Student: The target is dTDP-4-dehydrorhamnose 3,5-epimerase from Alphaproteobacteria: MEKPNSLNALPRLGMTIERRTIKGLWRLIPEPAGDERGFFVETFRQSLIASEMGRPYVFAQSNHSRSVARTLRGFRTEPWDKAIYVTRGTALVVVVDPRPDSPTYREHETFLIGDAPGDRHRIVVSRGLANAFYCLTDVDYVNDVSEEYRPTGRRGFHWSAPGLGIDWPDTTPILSDADANLPSFDVFVEDRR

The starting nanobody, numbered sequentially, is: QVQLVESGGGLVQAGDSLRLACAASGITYRIDDIGWFRQAPGKEREYIARIYMLSGSTYYADSVKGRYTISRDNAKNTAYLQMNSLKPEDTANYYCAASVFVTTEGVYGYVFYWGQGTQVTVSS

Backbone model:
């Protein structure tokens, strides 16, 4: 007969998953733990997302970008799923449903995510959805994608996307040349390459 | 080929009930959810209810919450919309849509199917 070990396994930190109205879009909301040394936070839990998707989420490649304040990247669709997390700073993440047959076609959703308390969320974006982000501060942005990069199948449309009702906080963001020259949303939808 | 067929629409008086059905056929992959939408003349389409076929979790728009109930029968790949306490403003063409996650090469993602719609008219 043995005394139970006084170190019974502590419960895992909580994490919840939010289904969004746009099909194939989720937000993972962790419960961080911490003290004066810092914090610990789960940023992804396979069992939660796999239960929602009906399949495991594969981390086939992880990408890290650093962008200065006022940078905007997107909108892009890819032939892979994306799991987005901001480790430093604050980003406004916008997801558009460009799928013509979708019940939420032309709808968008906006997320404020980053390293401020209460903002440490992970956004999971299924293939076929478009996303962009705007850096409210300098941002370190991690994207864990479900397939290794390939040049085919990536498409995009201009960030301004007039007619979609997106409330961008900046009318002259810093853009790459590639993003500045993306087609309009209407051209993007009509061009089914 | 997946097809969705709505049934159960018609002309009723204010305060009456109707039950719509959305039957799916030609299924080769799991249906993830079935949703109901409506569109009144001159108005934008409104997403009013959804049911996840496996879990049974539901969504309702505020405009119908408490009056409409969505349910499913997985054996028949069918979702039902029970509409109670109907009002003239519920007059619309009602559509169902299904989401299916496809996993074949060349198509890997959500695919959406729509029914043809069924008219509901509520007279005052």
């Amino acid at each position: 007969m043995e005394k139970p070990n006084s170190l019974n396994a502590l419960p895992r930190l909580g994490m919840t998953i939010e289904r969004r109205t746009i099909k194939g879009l989720w937000r993972l909301i962790p419960e961080p733990a911490g003290d004066e040394r810092g914090f610990f936070v789960e940023t992804f839990r396979q069992s939660l997302i796999a239960s929602e998707m009906g399949r495991p989420y594969v981390f086939a490649q992880s990408n890290h970008s650093r962008s200065v304040a006022r940078t905007l990247r997107g909108f892009r669709t890819e032939p892979w799923d994306k799991a987005i997390y901001v480790t430093r700073g604050t980003a406004l993440v916008v997801v558009v449903d460009p799928r013509p047959d979708s019940p939420t076609y032309r709808e968008h959703e906006t997320f404020l995510i980053g390293d401020a308390p209460g903002d440490r969320h992970r956004i999971v974006v299924s293939r076929g959805l478009a996303n962009a982000f705007y850096c409210l501060t300098d941002v370190d942005y991690v994207n864990d994608v479900s397939e290794e990069y390939r040049p085919t199948g990536r498409r995009g449309f201009h960030w301004s996307a007039p007619g979609l009702g997106i409330d961008w906080p900046d009318t002259t963001p810093i853009l790459s040349d590639a993003d500045a020259n993306l087609p309009s949303f209407d051209v993007f939808v009509e061009d089914r390459r | 080929q997946v097809q969705l067929v709505e049934s159960g629409g018609g002309l009723v008086q204010a305060g009456d009930s109707l039950r719509l059905a959305c039957a799916a056929s030609g299924i080769t992959y799991r249906i993830d959810d079935i949703g109901w939408f409506r569109q009144a003349p001159g108005k934008e389409r409104e997403y009013i209810a959804r049911i996840y076929m496996l879990s049974g979790s539901t969504y309702y728009a505020d405009s119908v919450k408490g009056r409409y109930t969505i349910s499913r029968d997985n054996a028949k790949n069918t979702a039902y919309l029970q509409m109670n306490s109907l009002k003239p403003e519920d007059t619309a063409n009602y559509y169902c849509a299904a989401s299916v996650f496809v996993t074949t090469e060349g198509v890997y993602g959500y695919v959406f199917y729509w029914g043809q719609g069924t008219q509901v008219t509520v007279s005052s």

How does it sit?

Tutor: It covers a basic, mostly loop-built patch. Binder D32, D33, S99, Y110 and F112 surround target K23. CDR2 meets target R19 and T21, CDR3 reaches target R55 and R127, and framework residues rest on target P103. All structures and binding outcomes here are computed, not measured.

Student: The start is our incumbent, the design to beat. Its CDR3 residues F101 and Y108 touch target R55 and R127 respectively, while F112 covers target K23, R99 and D101 through P103. Does predicted binding rise after F101D/Y108Q/F112Q?

Tutor: No, it falls sharply, and no reliable pose emerges. Losing three rings probably removes too much packing, though no single mutation can be blamed.

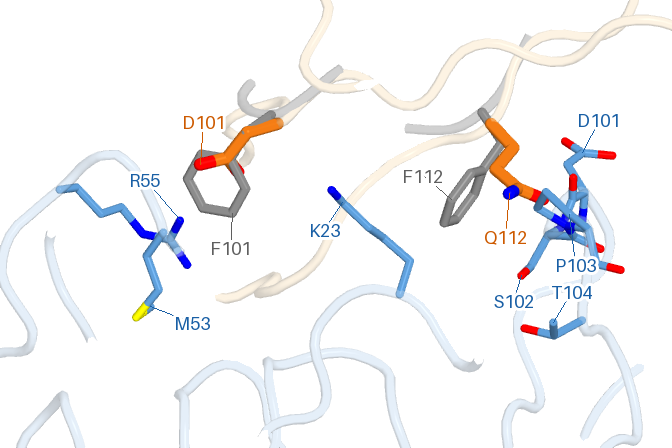
F112Q and F101D overlaid on the incumbent's pose near target K23, R55 and P103, with old side chains gray, new ones orange and target residues blue. The close-ups each come from a single predicted structure, whose polar contacts are dashed; some don't hold up in repeat predictions, and the text doesn't count them.

Student: Y52 in CDR2 lies against target R19. Would Y52L be expected to bind weaker or stronger?

Tutor: Probably neither, so the incumbent stays. Leucine touches target E52 instead, and binder R50 and S57 lose their hydrogen bonds. The contacts don't explain why this evens out.

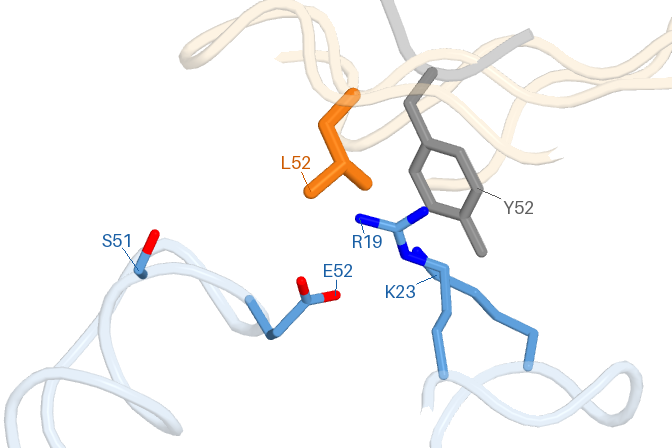
Y52L with target R19 and E52.

Student: S57 in CDR2 hydrogen-bonds to target R19, F101 touches target R55, and G109 in CDR3 grazes target R127. Does S57E/F101Y/G109W weaken or strengthen the modelled association?

Tutor: It weakens it greatly, leaving the pose uncertain. Tryptophan may not fit where glycine sat, but that mutation isn't isolated.

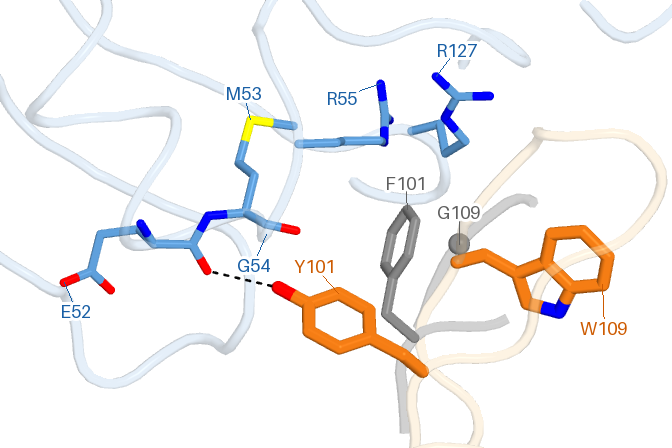
F101Y and G109W near target R55 and R127.

Student: Y108 rests on target R127. Is Y108H a predicted gain in affinity?

Tutor: No, a large loss, with no dependable pose. Histidine plausibly offers less surface against the arginine and no negative charge to compensate.

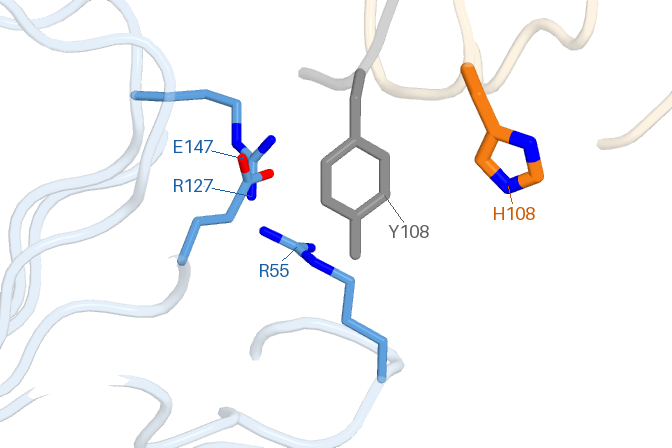
Y108H overlaid on the incumbent's pose, near target R127 and E147.

Student: D32 in CDR1 forms a salt bridge with target K23. Does D32Q cost us any predicted binding?

Tutor: Yes, a great deal, and the binder has no clear placement. Glutamine is longer and neutral, suggesting that the lysine needs a closely positioned carboxylate.

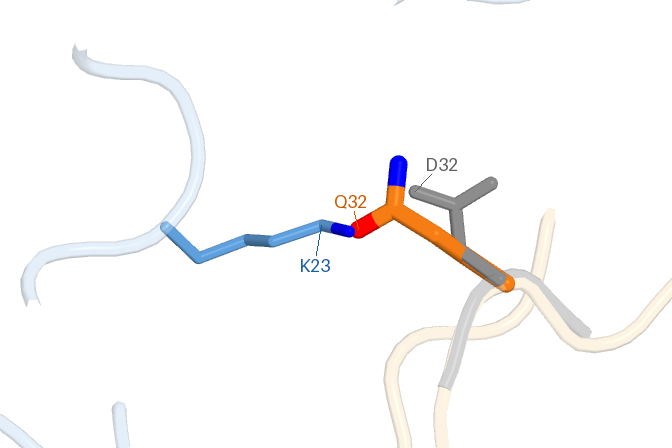
D32Q overlaid on the incumbent's pose, beside target K23.

Student: Back to Y108, lying on target R127. Does computed binding rise after Y108E?

Tutor: Yes, greatly, making this the incumbent. Glutamate still packs against R127 and adds a salt bridge, which apparently outweighs having target E147's like charge nearby. Binder S55 also gains a hydrogen bond to target R19.

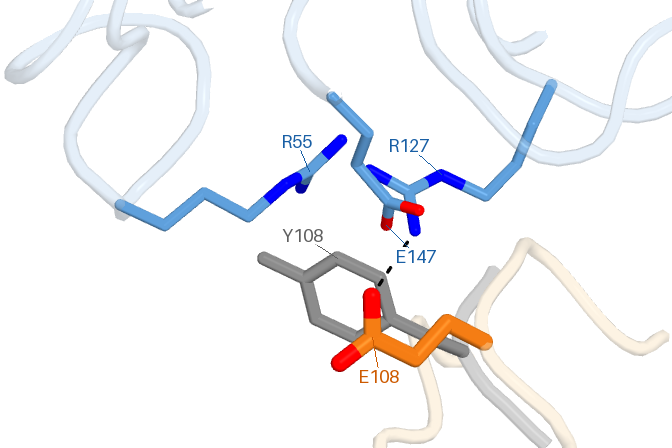
Y108E with target R55, R127 and E147.

Student: S57 hydrogen-bonds to target R19, F101 now touches target R55 and R127, and G106 in CDR3 has no steady partner. Would S57D/F101Y/G106D be predicted weaker or stronger?

Tutor: Stronger, most likely, and all three mutations carry forward. D57 forms a salt bridge with R19, although binder S55 loses its hydrogen bond there. Y101 packs on and hydrogen-bonds to target R55, while D106 makes no lasting contact. Either new bond could explain the gain.

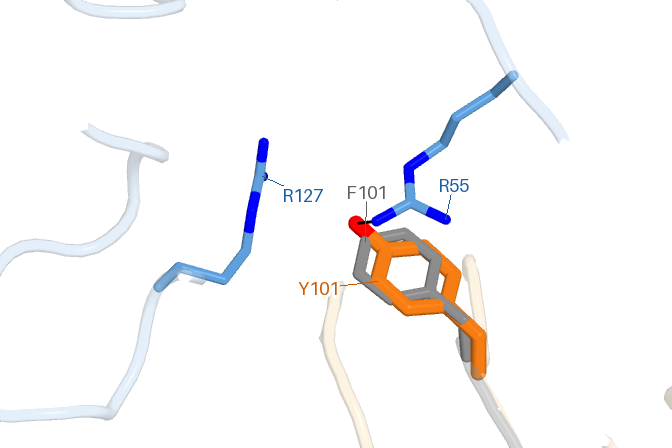
F101Y with target R55 and R127.

Student: Y101 holds target R55, E108 pairs with target R127, and Y110 in CDR3 spans target K23, G24, W26 and S126. Does Y101F/E108Y/Y110D weaken or strengthen the modelled association?

Tutor: It weakens it markedly. The restored rings still pack, but lack the hydrogen bond and salt bridge. D110 pairs with target K23 and R99, while binder D33 loses its bridge to K23. The new charge may merely compete for the lysine while giving up tyrosine's broad coverage.

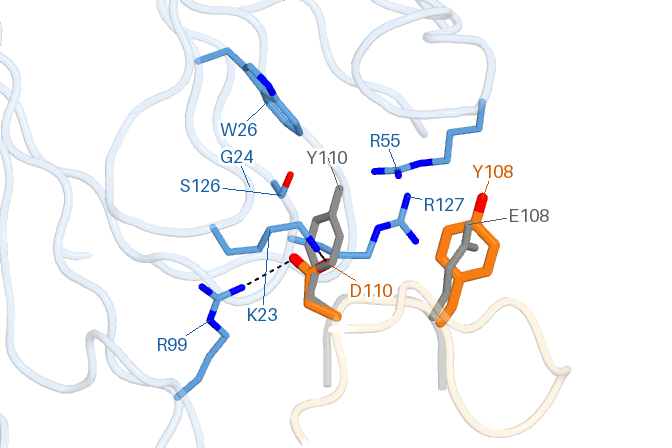
Y110D and E108Y among target K23, W26, R99 and R127.

Student: D57 pairs with target R19, E108 with target R127, and Y110 covers the patch by target W26. Is D57W/E108D/Y110H a predicted gain in affinity?

Tutor: No, affinity is expected to drop steeply, with no trustworthy pose. One acid disappears, another shortens and a ring shrinks; any could contribute.

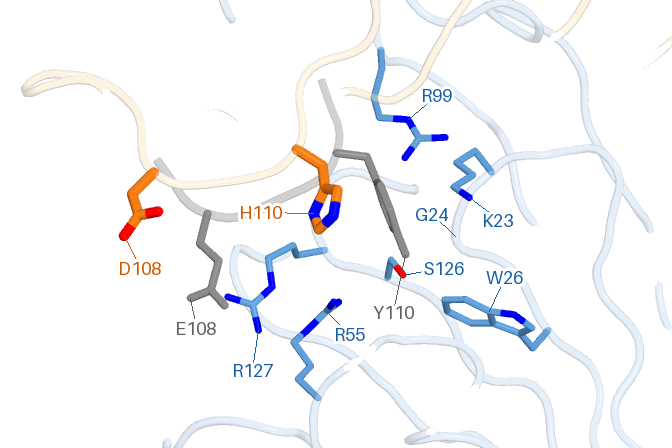
Y110H and E108D overlaid on the incumbent's pose, near target K23, W26 and R127.

Student: R30 in CDR1 has no steady contact, S55 in CDR2 brushes target R19, and D57 pairs with that arginine. Does R30P/S55D/D57Q cost us any predicted binding?

Tutor: No, it gains, and becomes the incumbent. D55 takes over the salt bridge while Q57 hydrogen-bonds to R19, and binder Y47 regains contact with target T104. Giving the arginine two partners may help, though P30, still without a steady contact, could act indirectly.

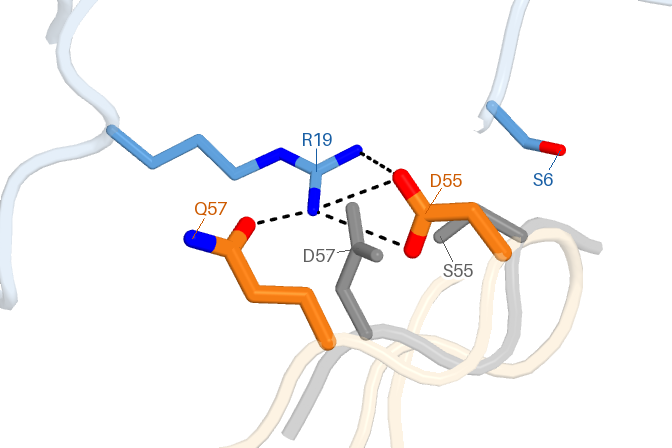
D57Q and S55D with target S6 and R19.

Student: D55 and E108 pair with target R19 and R127 respectively, and Y110 lies across target K23 and W26. Does computed binding rise after D55S/E108D/Y110D?

Tutor: No, it falls a long way. S55 hardly reaches R19, and D108 keeps its bridge but loses its packing. D110 again pairs with target K23 and R99 as binder D33's bridge disappears. Salt bridges alone seem a poor substitute for close fit.

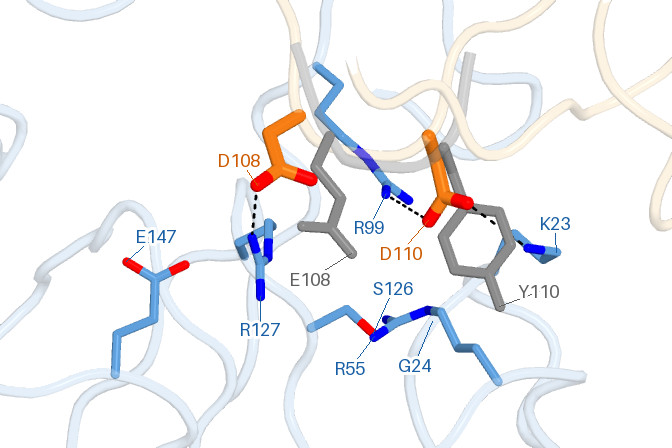
Y110D and E108D among target K23, R99 and R127.

Student: D32 pairs with target K23 and D55 with target R19, while R50 in CDR2 hydrogen-bonds to the backbone of target R20 and T21. Would D32E/R50Q/D55E be expected to bind weaker or stronger?

Tutor: Much weaker, most likely, and its pose is unresolved. Both acids keep their charge, so their extra length or the loss of arginine's backbone bonds may be responsible.

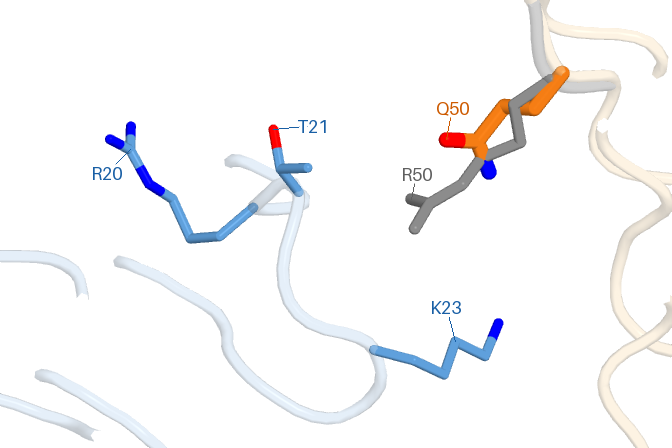
R50Q overlaid on the incumbent's pose, near target R20, T21 and K23.

Student: D55 pairs with target R19, S99 in CDR3 touches target K23, and G109 skims target R127. Does D55P/S99E/G109A weaken or strengthen the modelled association?

Tutor: It weakens it substantially. P55 loses the bridge, and A109 has no steady contact. E99 touches target K23 and P103 without forming a salt bridge, while binder D33 stops packing on K23. The lysine's surroundings may be too crowded for another acid.

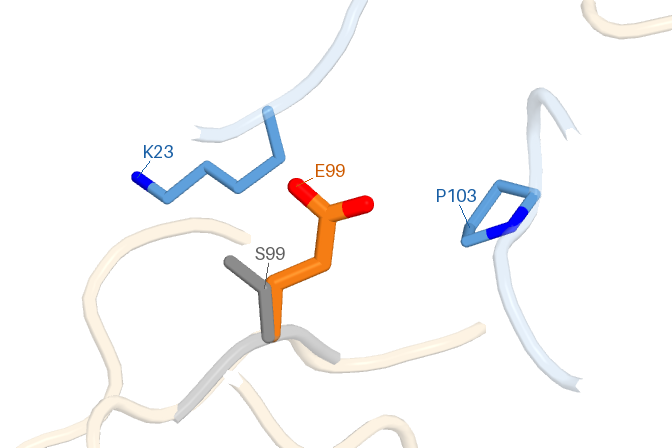
S99E with target K23 and P103.

Student: D33 in CDR1 pairs with target K23, D55 with target R19, and Y110 reaches from target K23 to S126. Is D33E/D55N/Y110L a predicted gain in affinity?

Tutor: No, a large reduction. E33 touches K23 without the salt bridge, N55 lets go of R19, and L110 keeps only K23. These losses probably add up.

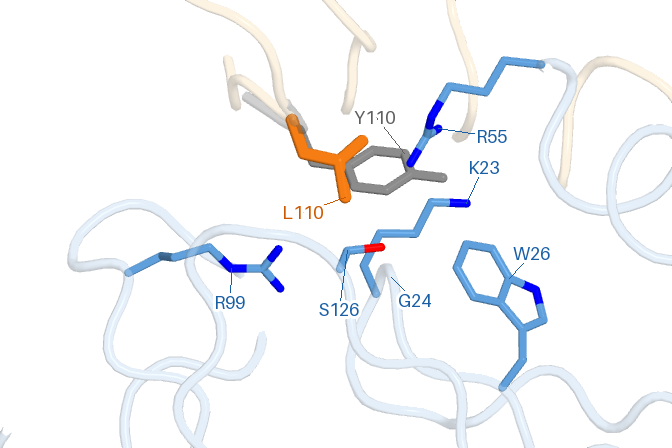
Y110L near target K23, G24, W26 and S126.

Student: D55 pairs with target R19, Y101 holds target R55, and Y110 covers target K23, G24, W26 and S126. Does D55E/Y101N/Y110M cost us any predicted binding?

Tutor: Yes, a lot. E55 keeps its bridge, but N101 leaves target R55 and M110 touches only K23. Binder E108 swings from target R127 to R55. The missing rings are the likelier cause.

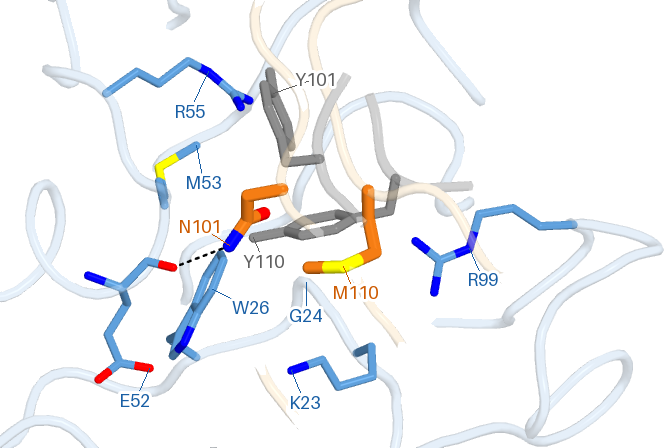
Y110M and Y101N near target K23, W26 and R55.

Student: Which design is best overall?

Tutor: The incumbent, carrying R30P/S55D/S57Q/F101Y/G106D/Y108E, has a confidently modelled interface and is predicted to bind far better than the start: QVQLVESGGGLVQAGDSLRLACAASGITYPIDDIGWFRQAPGKEREYIARIYMLDGQTYYADSVKGRYTISRDNAKNTAYLQMNSLKPEDTANYYCAASVYVTTEDVEGYVFYWGQGTQVTVSS

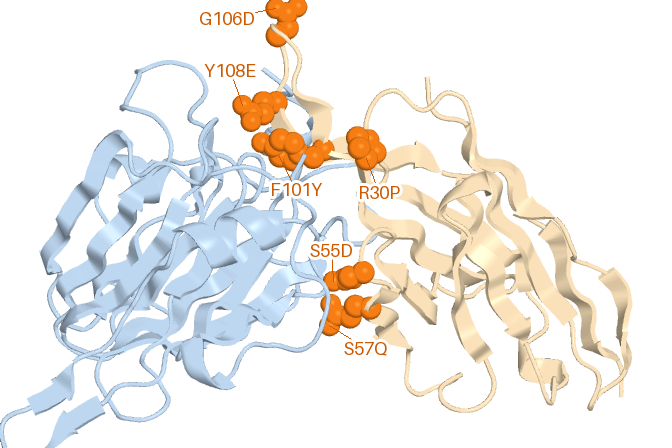
The final complex, target pale blue and binder pale orange, with side chains that differ from the start as orange spheres.

Student: What does this target want from a binder?

Tutor: The predictions favor well-placed acids beside aromatic packing. That means binder D32 and D33 at target K23, binder E108 at target R127, and binder D55 with Q57 at target R19. The evidence for D32 and E108 is clearest, since single mutations support them.

They also favor keeping binder Y101 against target R55, Y110 across the target W26 patch, F112 and the framework over target P103, and R50 on the target's backbone. They discourage neutralizing D32, putting histidine at binder 108, or crowding more acids around target K23. Every variant replacing Y110 or G109 fares far worse too, although always alongside other mutations.